The target was a probable tRNA sulfurtransferase from Archaea.

Target sequence: MGAQPKLVGLLSGGVDSPVACWLVMKRGCPVTPIYFDNTPFTDETTTERALETAKALFEWAAGFPHIIYVVPHGGNLQIFREKCPEALTCILCKRMMYRVAERIAEREEAEGIVTGESIGEQASQTLQNLRVLDAAVNKCPVHRPLIGFNKQETVDLAKKIGTYEVSIRKAKSCTAVPAKPATRARLKDVEAAEKNLDVEKMVKETLEKTEILEL

Starting nanobody, numbered sequentially along its chain: QVQLQESGGGLVQPGGSLRLSCSASGSISRMAVMGWYRQALGKQRELVANITSRVITNYIDSVKGRFTISRDNAKNMVYLQMNSLKPEDTAVYFCNALGPKIVGNEERDEYWGQGTQVTVSS

Computed backbone of the complex, before any changes:
């Protein structure tokens, strides 16, 4: 009778991420959601939607704690915009999210990170970019239950689980997204951009300000 | 450092309404959770409703649809609107405030009011 395998999940309040989390939860694995608060590039509408999405998702979460980590990530985005090539902003953003999620997974004794990424849905979700994202972490795998799903399949599941109506509420989109995001980033170029940064300090400072909410 | 004072309790007939107020002596904008608990005679204190700083609300099943919690950070007030009251809602109602839980500092300040009596008499 060992502990159930535990995961952390990146939750944005969009349609995909709660469905990705649910797919592993229905296998009996607890998932602790992590929301990355990009204020001031987003606002309170974004946070409210994400927290309501988590609350809806937790209606399926019998038998494990209903907590969410709220990570103050906007300062990291500001640093990326000031010190790094603009086209790489979303990749650097997601790599930092993975690094922080890995640290949260470690403290939660979780065995992996769940994301809602699928092929080609967003600029950071090309296969080449996904490899670059994965290279940011090395202590636990990134699981993408929706990698091969089309939009309608994901929407149908979101409706089934009760998160769709929350996910379609209006919320401010991240204003840090560049006009021409990189779709074929090279790891060398991303690592070179990160040389201008103290990544480990950024991760530590971000984690130390992270709030744990009970929903 | 933060003092909570409840008001608005009283005697009411079944089906009636009351509005409880909780006044804080300091800013509640940094309180991660504000809540109402109740304790009936001879029973343990139980959560009734809470509301986070991000305005996410939670209710126990027995009060859903009848009670509404709200907070006004500018006035340092938390409210519990209690409709369709039943005799089993009879209890002392306590206001509670709970500070944030932060990864780098997970100790939370917790504050309680003195309580206000609600009696629903048939």
């Amino acid at each position: 009778m060992g502990a159930q395998p535990k995961l952390v999940g990146l939750l944005s309040g969009g349609v995909d991420s709660p469905v990705a989390c649910w797919l592993v939860m229905k296998r009996g694995c607890p998932v602790t959601p992590i929301y990355f608060d990009n204020t001031p590039f987003t606002d309170e509408t974004t946070t409210e939607r994400a927290l309501e999405t988590a609350k809806a998702l937790f209606e399926w979460a019998a038998g494990f704690p209903h907590i969410i980590y709220v990570v103050p990530h906007g300062g990291n985005l500001q640093i990326f915009r000031e010190k790094c090539p603009e086209a790489l902003t979303c990749i650097l953003c997601k790599r930092m999210m993975y690094r922080v999620a890995e640290r949260i997974a470690e403290r939660e004794e979780a065995e992996g990170i769940v994301t809602g990424e699928s092929i080609g849905e967003q600029a950071s979700q090309t296969l080449q970019n996904l490899r670059v994202l994965d290279a940011a972490v090395n202590k636990c795998p990134v699981h993408r239950p929706l990698i091969g799903f089309n939009k309608q399949e994901t929407v149908d599941l979101a409706k089934k689980i009760g998160t769709y109506e929350v996910s379609i509420r209006k919320a401010k989109s991240c204003t840090a997204v560049p006009a021409k995001p990189a779709t074929r980033a090279r790891l060398k170029d991303v690592e070179a951009a990160e040389k201008n940064l103290d990544v480990e300090k950024m991760v530590k400072e971000t984690l130390e300000k992270t709030e744990i909410l009970e929903l | 450092q933060v003092q909570l004072q409840e008001s608005g309790g009283g005697l009411v007939q079944p089906g009636g309404s009351l509005r409880l107020s909780c006044s804080a002596s300091g800013s509640i904008s940094r309180m991660a959770v504000m809540g109402w608990y109740r304790q009936a005679l001879g029973k343990q204190r139980e959560l009734v409703a809470n509301i986070t700083s991000r305005v996410i609300t939670n209710y126990i099943d027995s009060v859903k649809g009848r009670f509404t919690i709200s907070r006004d950070n500018a006035k340092n007030m938390v409210y519990l609107q209690m409709n369709s009251l039943k005799p089993e809602d009879t209890a002392v109602y306590f206001c509670n405030a709970l500070g944030p839980k932060i990864v780098g500092n997970e100790e939370r300040d917790e504050y309680w009011g003195q309580g206000t009596q609600v009696t629903v008499s048939s």

All structures were modelled, and whether an edit strengthened, weakened or maintained binding was decided by computation, not measurement.

## Step 1: Thr52Ile

Thr52Ile, in the binder's CDR2, increased predicted affinity and became the running best. Threonine had only grazed target Glu214, whereas isoleucine rested against target Leu215, a suitable partner for a nonpolar side chain. Nearby, binder Arg54 gained salt bridges to target Glu44 and Glu48, while binder Arg108 lost its bridge to target Glu214. The benefit may therefore have come partly from this wider rearrangement.

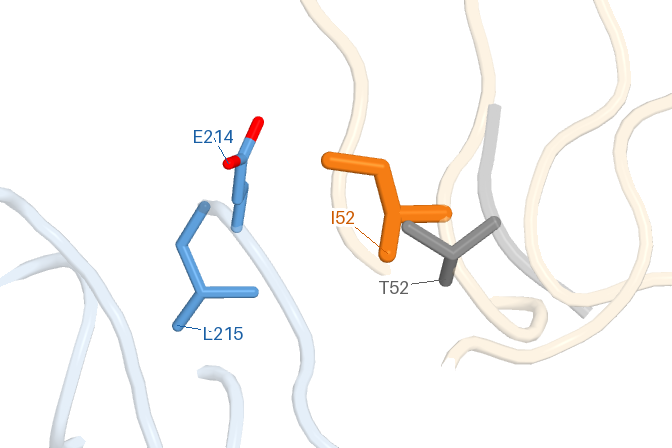
Thr52Ile beside target Glu214 and Leu215, with the old side chain gray, the new one orange and target residues blue. Dashes in these pictures mark polar contacts in a single prediction; some don't hold up in repeat predictions, and the text doesn't count them.

## Step 2: Lys101Asn/Ile102Trp

The CDR3 pair Lys101Asn/Ile102Trp ranked lower and was dropped. Asparagine kept the backbone hydrogen bond to target Ile212 but lost lysine's packing against it. Tryptophan still touched target Lys209 and Glu211, but no longer Thr210. Either loss could have mattered.

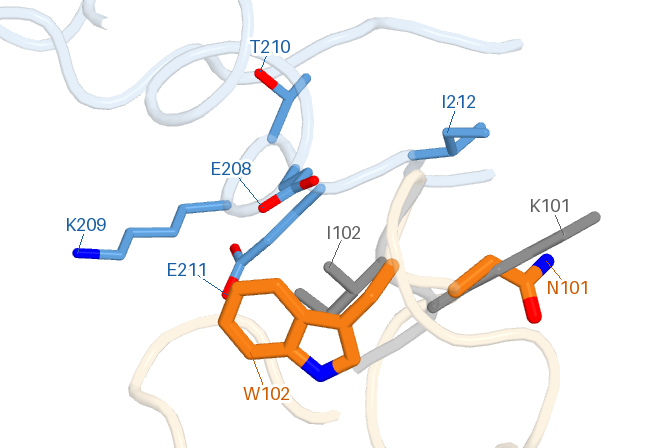
Lys101Asn/Ile102Trp with target residues Glu208 through Ile212.

## Step 3: Ile52Phe

With Ile52Phe, the modelled interface deteriorated sharply, so isoleucine stayed. Phenylalanine retained contact with target Leu215 and also reached Glu214, so lost contacts did not explain the result. The rigid ring may have been too bulky here, or poorly suited to an acidic neighbour.

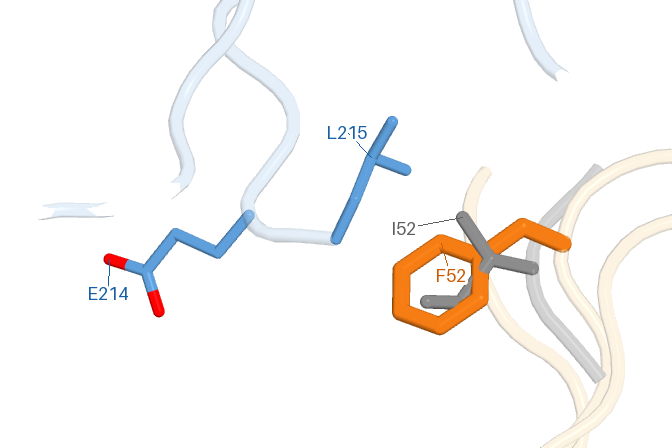
Ile52Phe with target Glu214 and Leu215.

## Step 4: Met31Asn

Met31Asn, in CDR1, was expected to enhance affinity and was carried forward. Methionine had made no lasting contact, but asparagine hydrogen-bonded to target Glu211 and lay against Leu213. Binder Ser29 also gained a hydrogen bond to that glutamate. Small polar donors plausibly suited the carboxylate well enough to outweigh the losses, which included binder Ile52's contact with target Leu215.

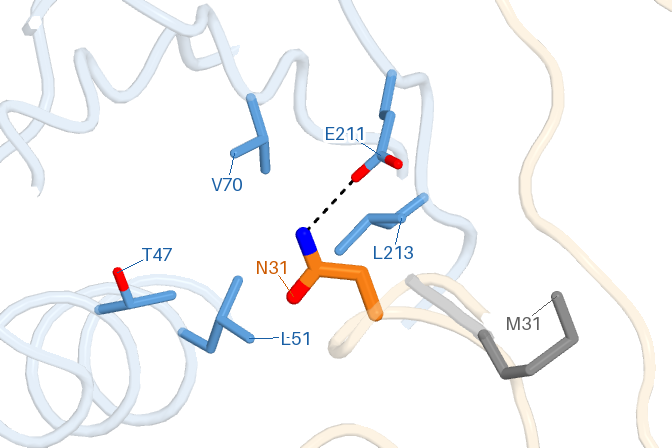
Met31Asn near target Glu211 and Leu213, with the old binder superimposed on the new pose.

## Step 5: Ser53Arg/Ile102Ser

The modelled interface improved with Ser53Arg/Ile102Ser, which became the running best. In CDR2, serine had only brushed target Glu48 and Leu51. Arginine formed salt bridges with target Asp37 and Glu44 and lay along Thr47 and Glu48, placing a long cation in an acidic patch. Binder Arg30 also bridged to target Glu44, while binder Arg54 let go of it.

In CDR3, Ser102 gave up isoleucine's packing against target Lys209 and made only glancing contacts. Arginine looked the likelier contributor, but this step could not separate the edits.

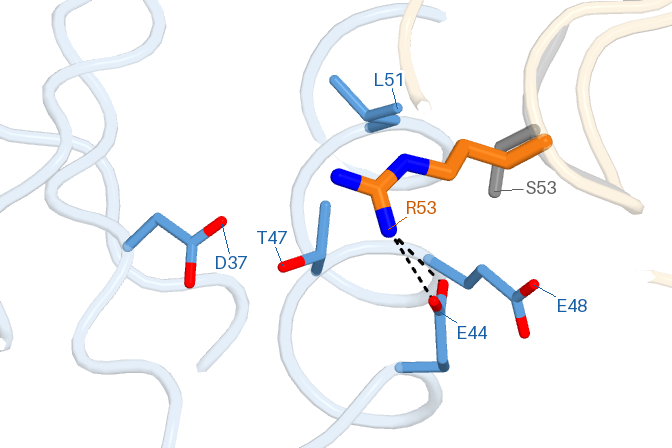
Ser53Arg with target Asp37, Glu44, Thr47, Glu48 and Leu51.

## Step 6: Arg53Gly/Lys101Gln

Predicted affinity decreased with Arg53Gly/Lys101Gln, and neither edit was kept. Glycine lost all of arginine's contacts, including the bridges to target Asp37 and Glu44. Glutamine preserved the backbone hydrogen bond to target Ile212. The contacts pointed to position 53, though removing lysine's charge may also have contributed.

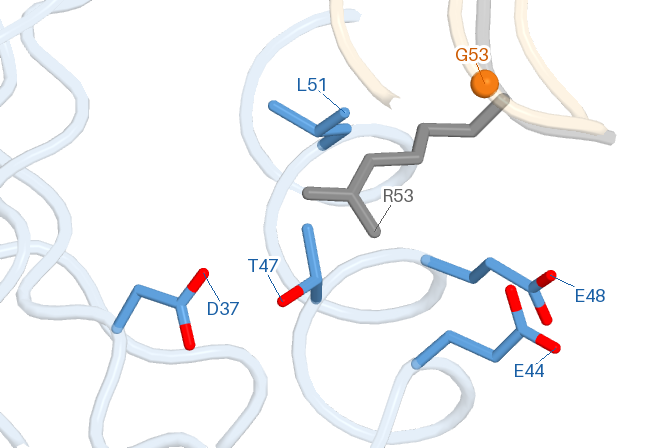
Arg53Gly with target Asp37, Glu44, Thr47 and Glu48.

## Step 7: Arg53Ser

Reverting with Arg53Ser ranked below the running best. Serine again only skimmed target Glu48 and Leu51, and the bridges to Asp37 and Glu44 disappeared. Binder Arg54 and Asn73 picked up contacts with target Glu44, evidently without compensating. Because binder Ser102 remained in place, this step showed that Arg53 itself contributed to the predicted affinity.

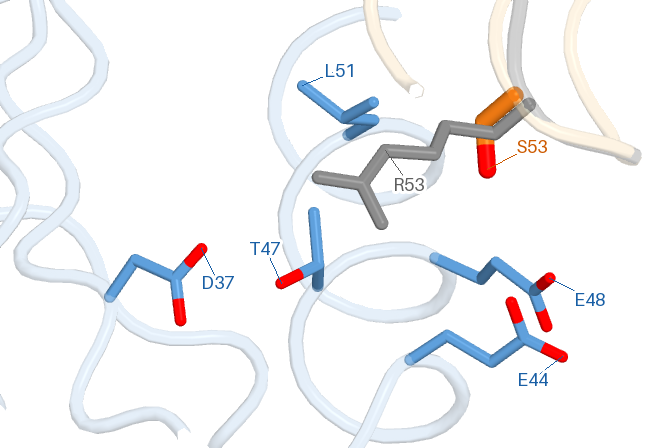
Arg53Ser with target Asp37, Glu44, Glu48 and Leu51.

## Step 8: Val103Met

Val103Met, in CDR3, left predicted affinity essentially unchanged, and valine was retained. Both residues nestled against target Tyr69, Arg107, Leu207 and Thr210, with a backbone hydrogen bond to Thr210. Methionine additionally reached target Ile104. The site apparently had room for a longer, flexible nonpolar chain but did not reward it.

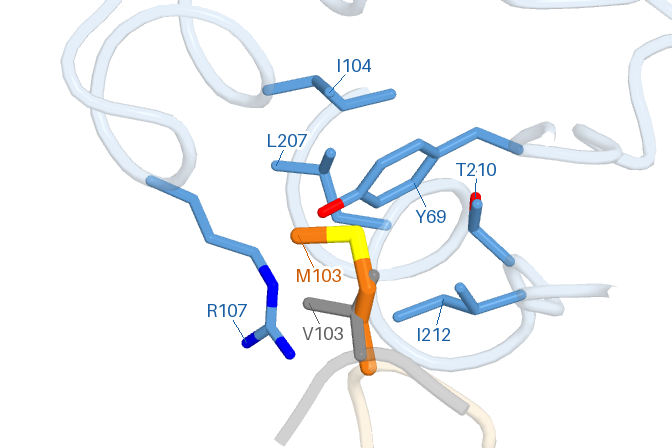
Val103Met among target Tyr69, Ile104, Arg107, Leu207 and Thr210.

## Step 9: Arg53Asn

Arg53Asn was expected to reduce affinity and was set aside. Asparagine made only faint contact with target Thr47, Glu48 and Leu51, and binder Arg54's renewed bridge to target Glu44 did not make up the difference. A short, neutral amide probably lacked both the reach and the charge that had engaged target Asp37 and Glu44.

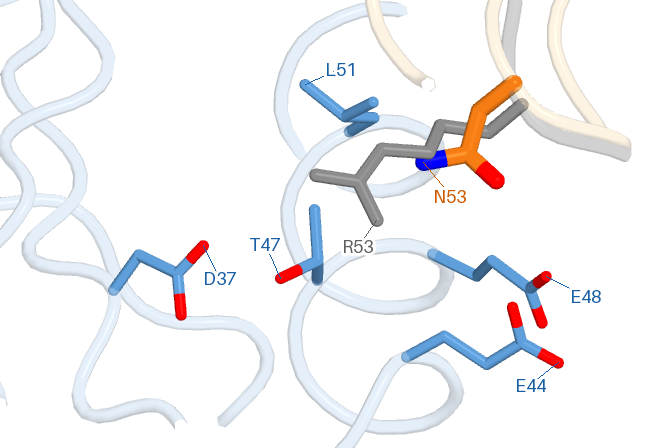
Arg53Asn with target Asp37, Glu44, Thr47, Glu48 and Leu51.

## Step 10: Arg53Gln/Val55Ile

Arg53Gln/Val55Ile ranked lower, leaving the running best in place. Glutamine leaned on target Glu48 but could form no salt bridges. Isoleucine touched target Glu48 and Glu52 just as valine had, while binder Ile56 lost contact with target Leu215. The missing charge was the likeliest cause, although Val55Ile was not tested alone.

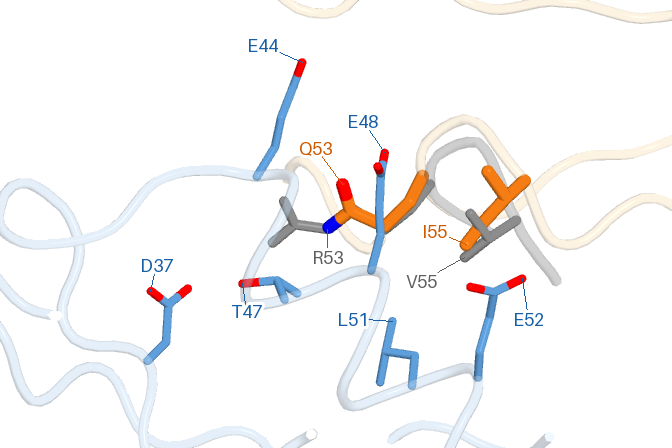
Arg53Gln/Val55Ile with target Asp37, Glu44, Glu48 and Glu52.

## Step 11: Arg54Tyr/Ile56Gln

Under the CDR2 edits Arg54Tyr/Ile56Gln, the modelled interface deteriorated, and both were discarded. Tyrosine kept the backbone hydrogen bond and packing with target Glu48 but lost the salt bridge. Glutamine stayed against target Leu215 and hydrogen-bonded to its backbone, yet abandoned isoleucine's contacts with helical Leu51, Glu52 and Lys55. Binder Arg53 also traded its bridge with target Asp37 for one with Glu48. Both edits loosened contact with the helix, so neither could be singled out.

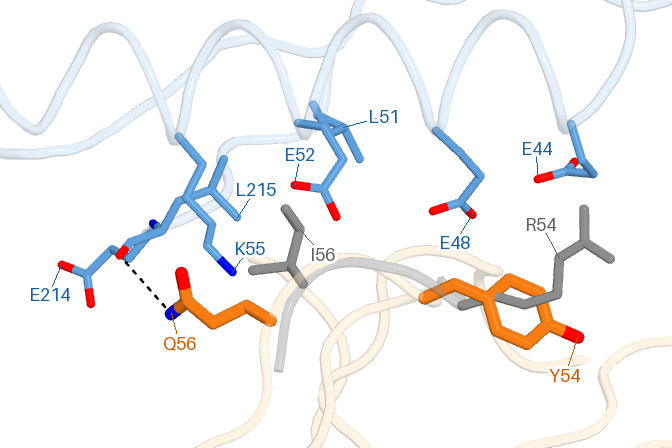
Arg54Tyr/Ile56Gln with target Glu48, Leu51, Glu52, Lys55 and Leu215.

## Step 12: Asn58Asp

Asn58Asp, in CDR2, ranked about level with the running best and was not adopted. Asparagine had hydrogen-bonded to target Lys55 in the running best, whereas aspartate hardly reached it. No salt bridge formed despite the complementary charges, and the lost hydrogen bond seemed to matter little.

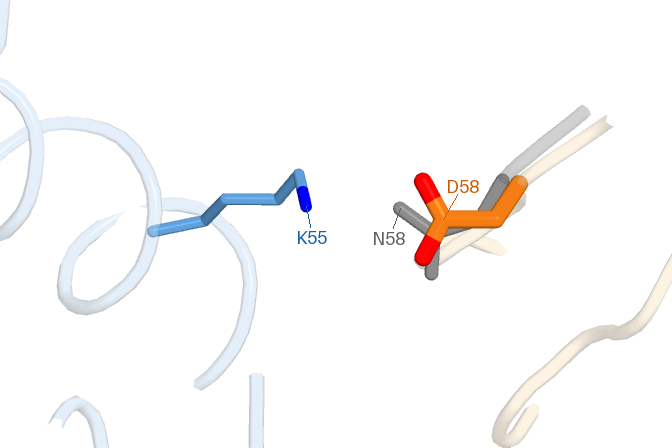
Asn58Asp with target Lys55.

## Step 13: Arg54Leu

Predicted affinity fell steeply with Arg54Leu, so arginine was kept. Leucine maintained the backbone hydrogen bond and packing with target Glu48, but could not pair with its charge. Binder Arg53 also lost its bridge to target Asp37, and binder Ile56 its contact with target Leu215. This suggested that Arg54 both offset the acidic helix and helped position the rest of CDR2.

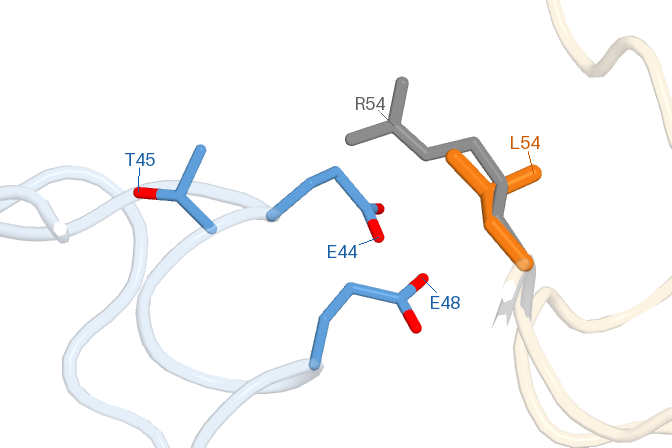
Arg54Leu with target Glu44, Thr45 and Glu48.

## Step 14: Arg30Leu

The CDR1 edit Arg30Leu ranked lower and was not carried forward. The salt bridge to target Glu44 vanished, and leucine found no stable partner. Binder Ser29 lost its hydrogen bond to target Glu211, and binder Asn31 its contact with target Leu213. Binder Arg53 switched from target Asp37 to Glu211. Arg30 thus appeared to steady neighbouring contacts as well as supplying charge.

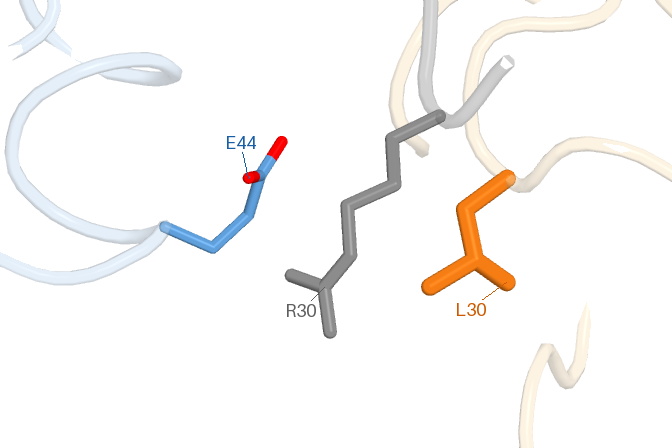
Arg30Leu with target Glu44.

## Step 15: Arg53Lys/Arg54Leu

Arg53Lys/Arg54Leu was expected to reduce affinity, and the running best stood. Lysine preserved the bridge to target Glu44 and touched Glu48 and Leu51, but missed Asp37. Leucine again forfeited the bridge to target Glu48. The decrease was milder than with Arg54Leu alone, which the contacts did not clearly explain, so lysine could not be judged inferior to arginine from this pair.

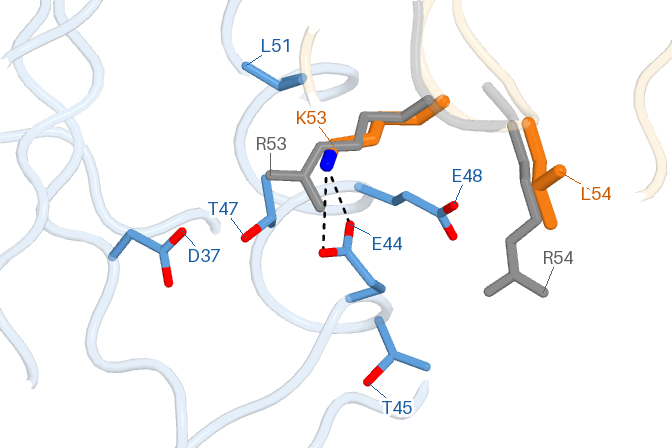
Arg53Lys/Arg54Leu with target Asp37, Glu44, Glu48 and Leu51.

## Step 16: Arg30Glu/Arg53Gly

With Arg30Glu/Arg53Gly, predicted affinity decreased, and the pair was dropped. Neither new residue held a contact, so both arginines' bridges to target Glu44 were lost, along with binder Arg53's bridge to target Asp37. Glutamate may also have been repelled by the acidic patch, though its share could not be isolated.

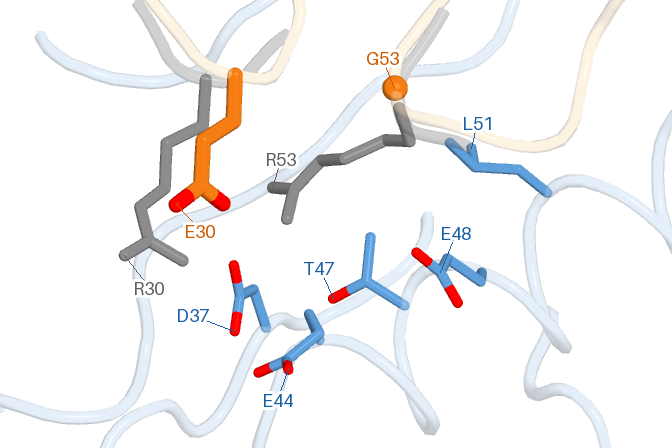
Arg30Glu/Arg53Gly with target Asp37, Glu44, Thr47 and Glu48.

## The overall best design

The best design came from step 5 and carried Met31Asn/Thr52Ile/Ser53Arg/Ile102Ser. It ranked far above the starting nanobody, and its interface was predicted with confidence.

Final sequence: QVQLQESGGGLVQPGGSLRLSCSASGSISRNAVMGWYRQALGKQRELVANIIRRVITNYIDSVKGRFTISRDNAKNMVYLQMNSLKPEDTAVYFCNALGPKSVGNEERDEYWGQGTQVTVSS

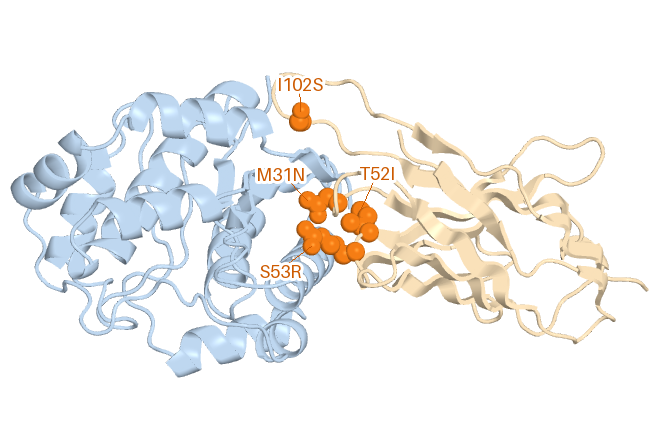
The final complex, with the target pale blue, the binder pale orange and side chains that differ from the start as orange spheres.

## What the predictions favored

Above all, the predictions favored long, positively charged side chains facing target Asp37, Glu44 and Glu48. Binder Arg30, Arg53 and Arg54 supplied them, and every variant that replaced any of these ranked lower. Small hydrogen-bond donors at binder positions 29 and 31 suited target Glu211.

Aliphatic residues filled out the modelled interface. Binder Val55 and Ile56 lay along the target helix, and binder Val103 sat against target Tyr69, Arg107, Leu207 and Thr210, where methionine served about equally well. The backbones of binder Lys101 and Val103 hydrogen-bonded to target Ile212 and Thr210. Isoleucine was preferred at binder position 52, although it held no steady contact in the final model.

The predictions argued against neutral replacements for these arginines, especially leucine at 54, and against phenylalanine at 52. Extra length at 103 and a negative charge at 58 brought no predicted gain.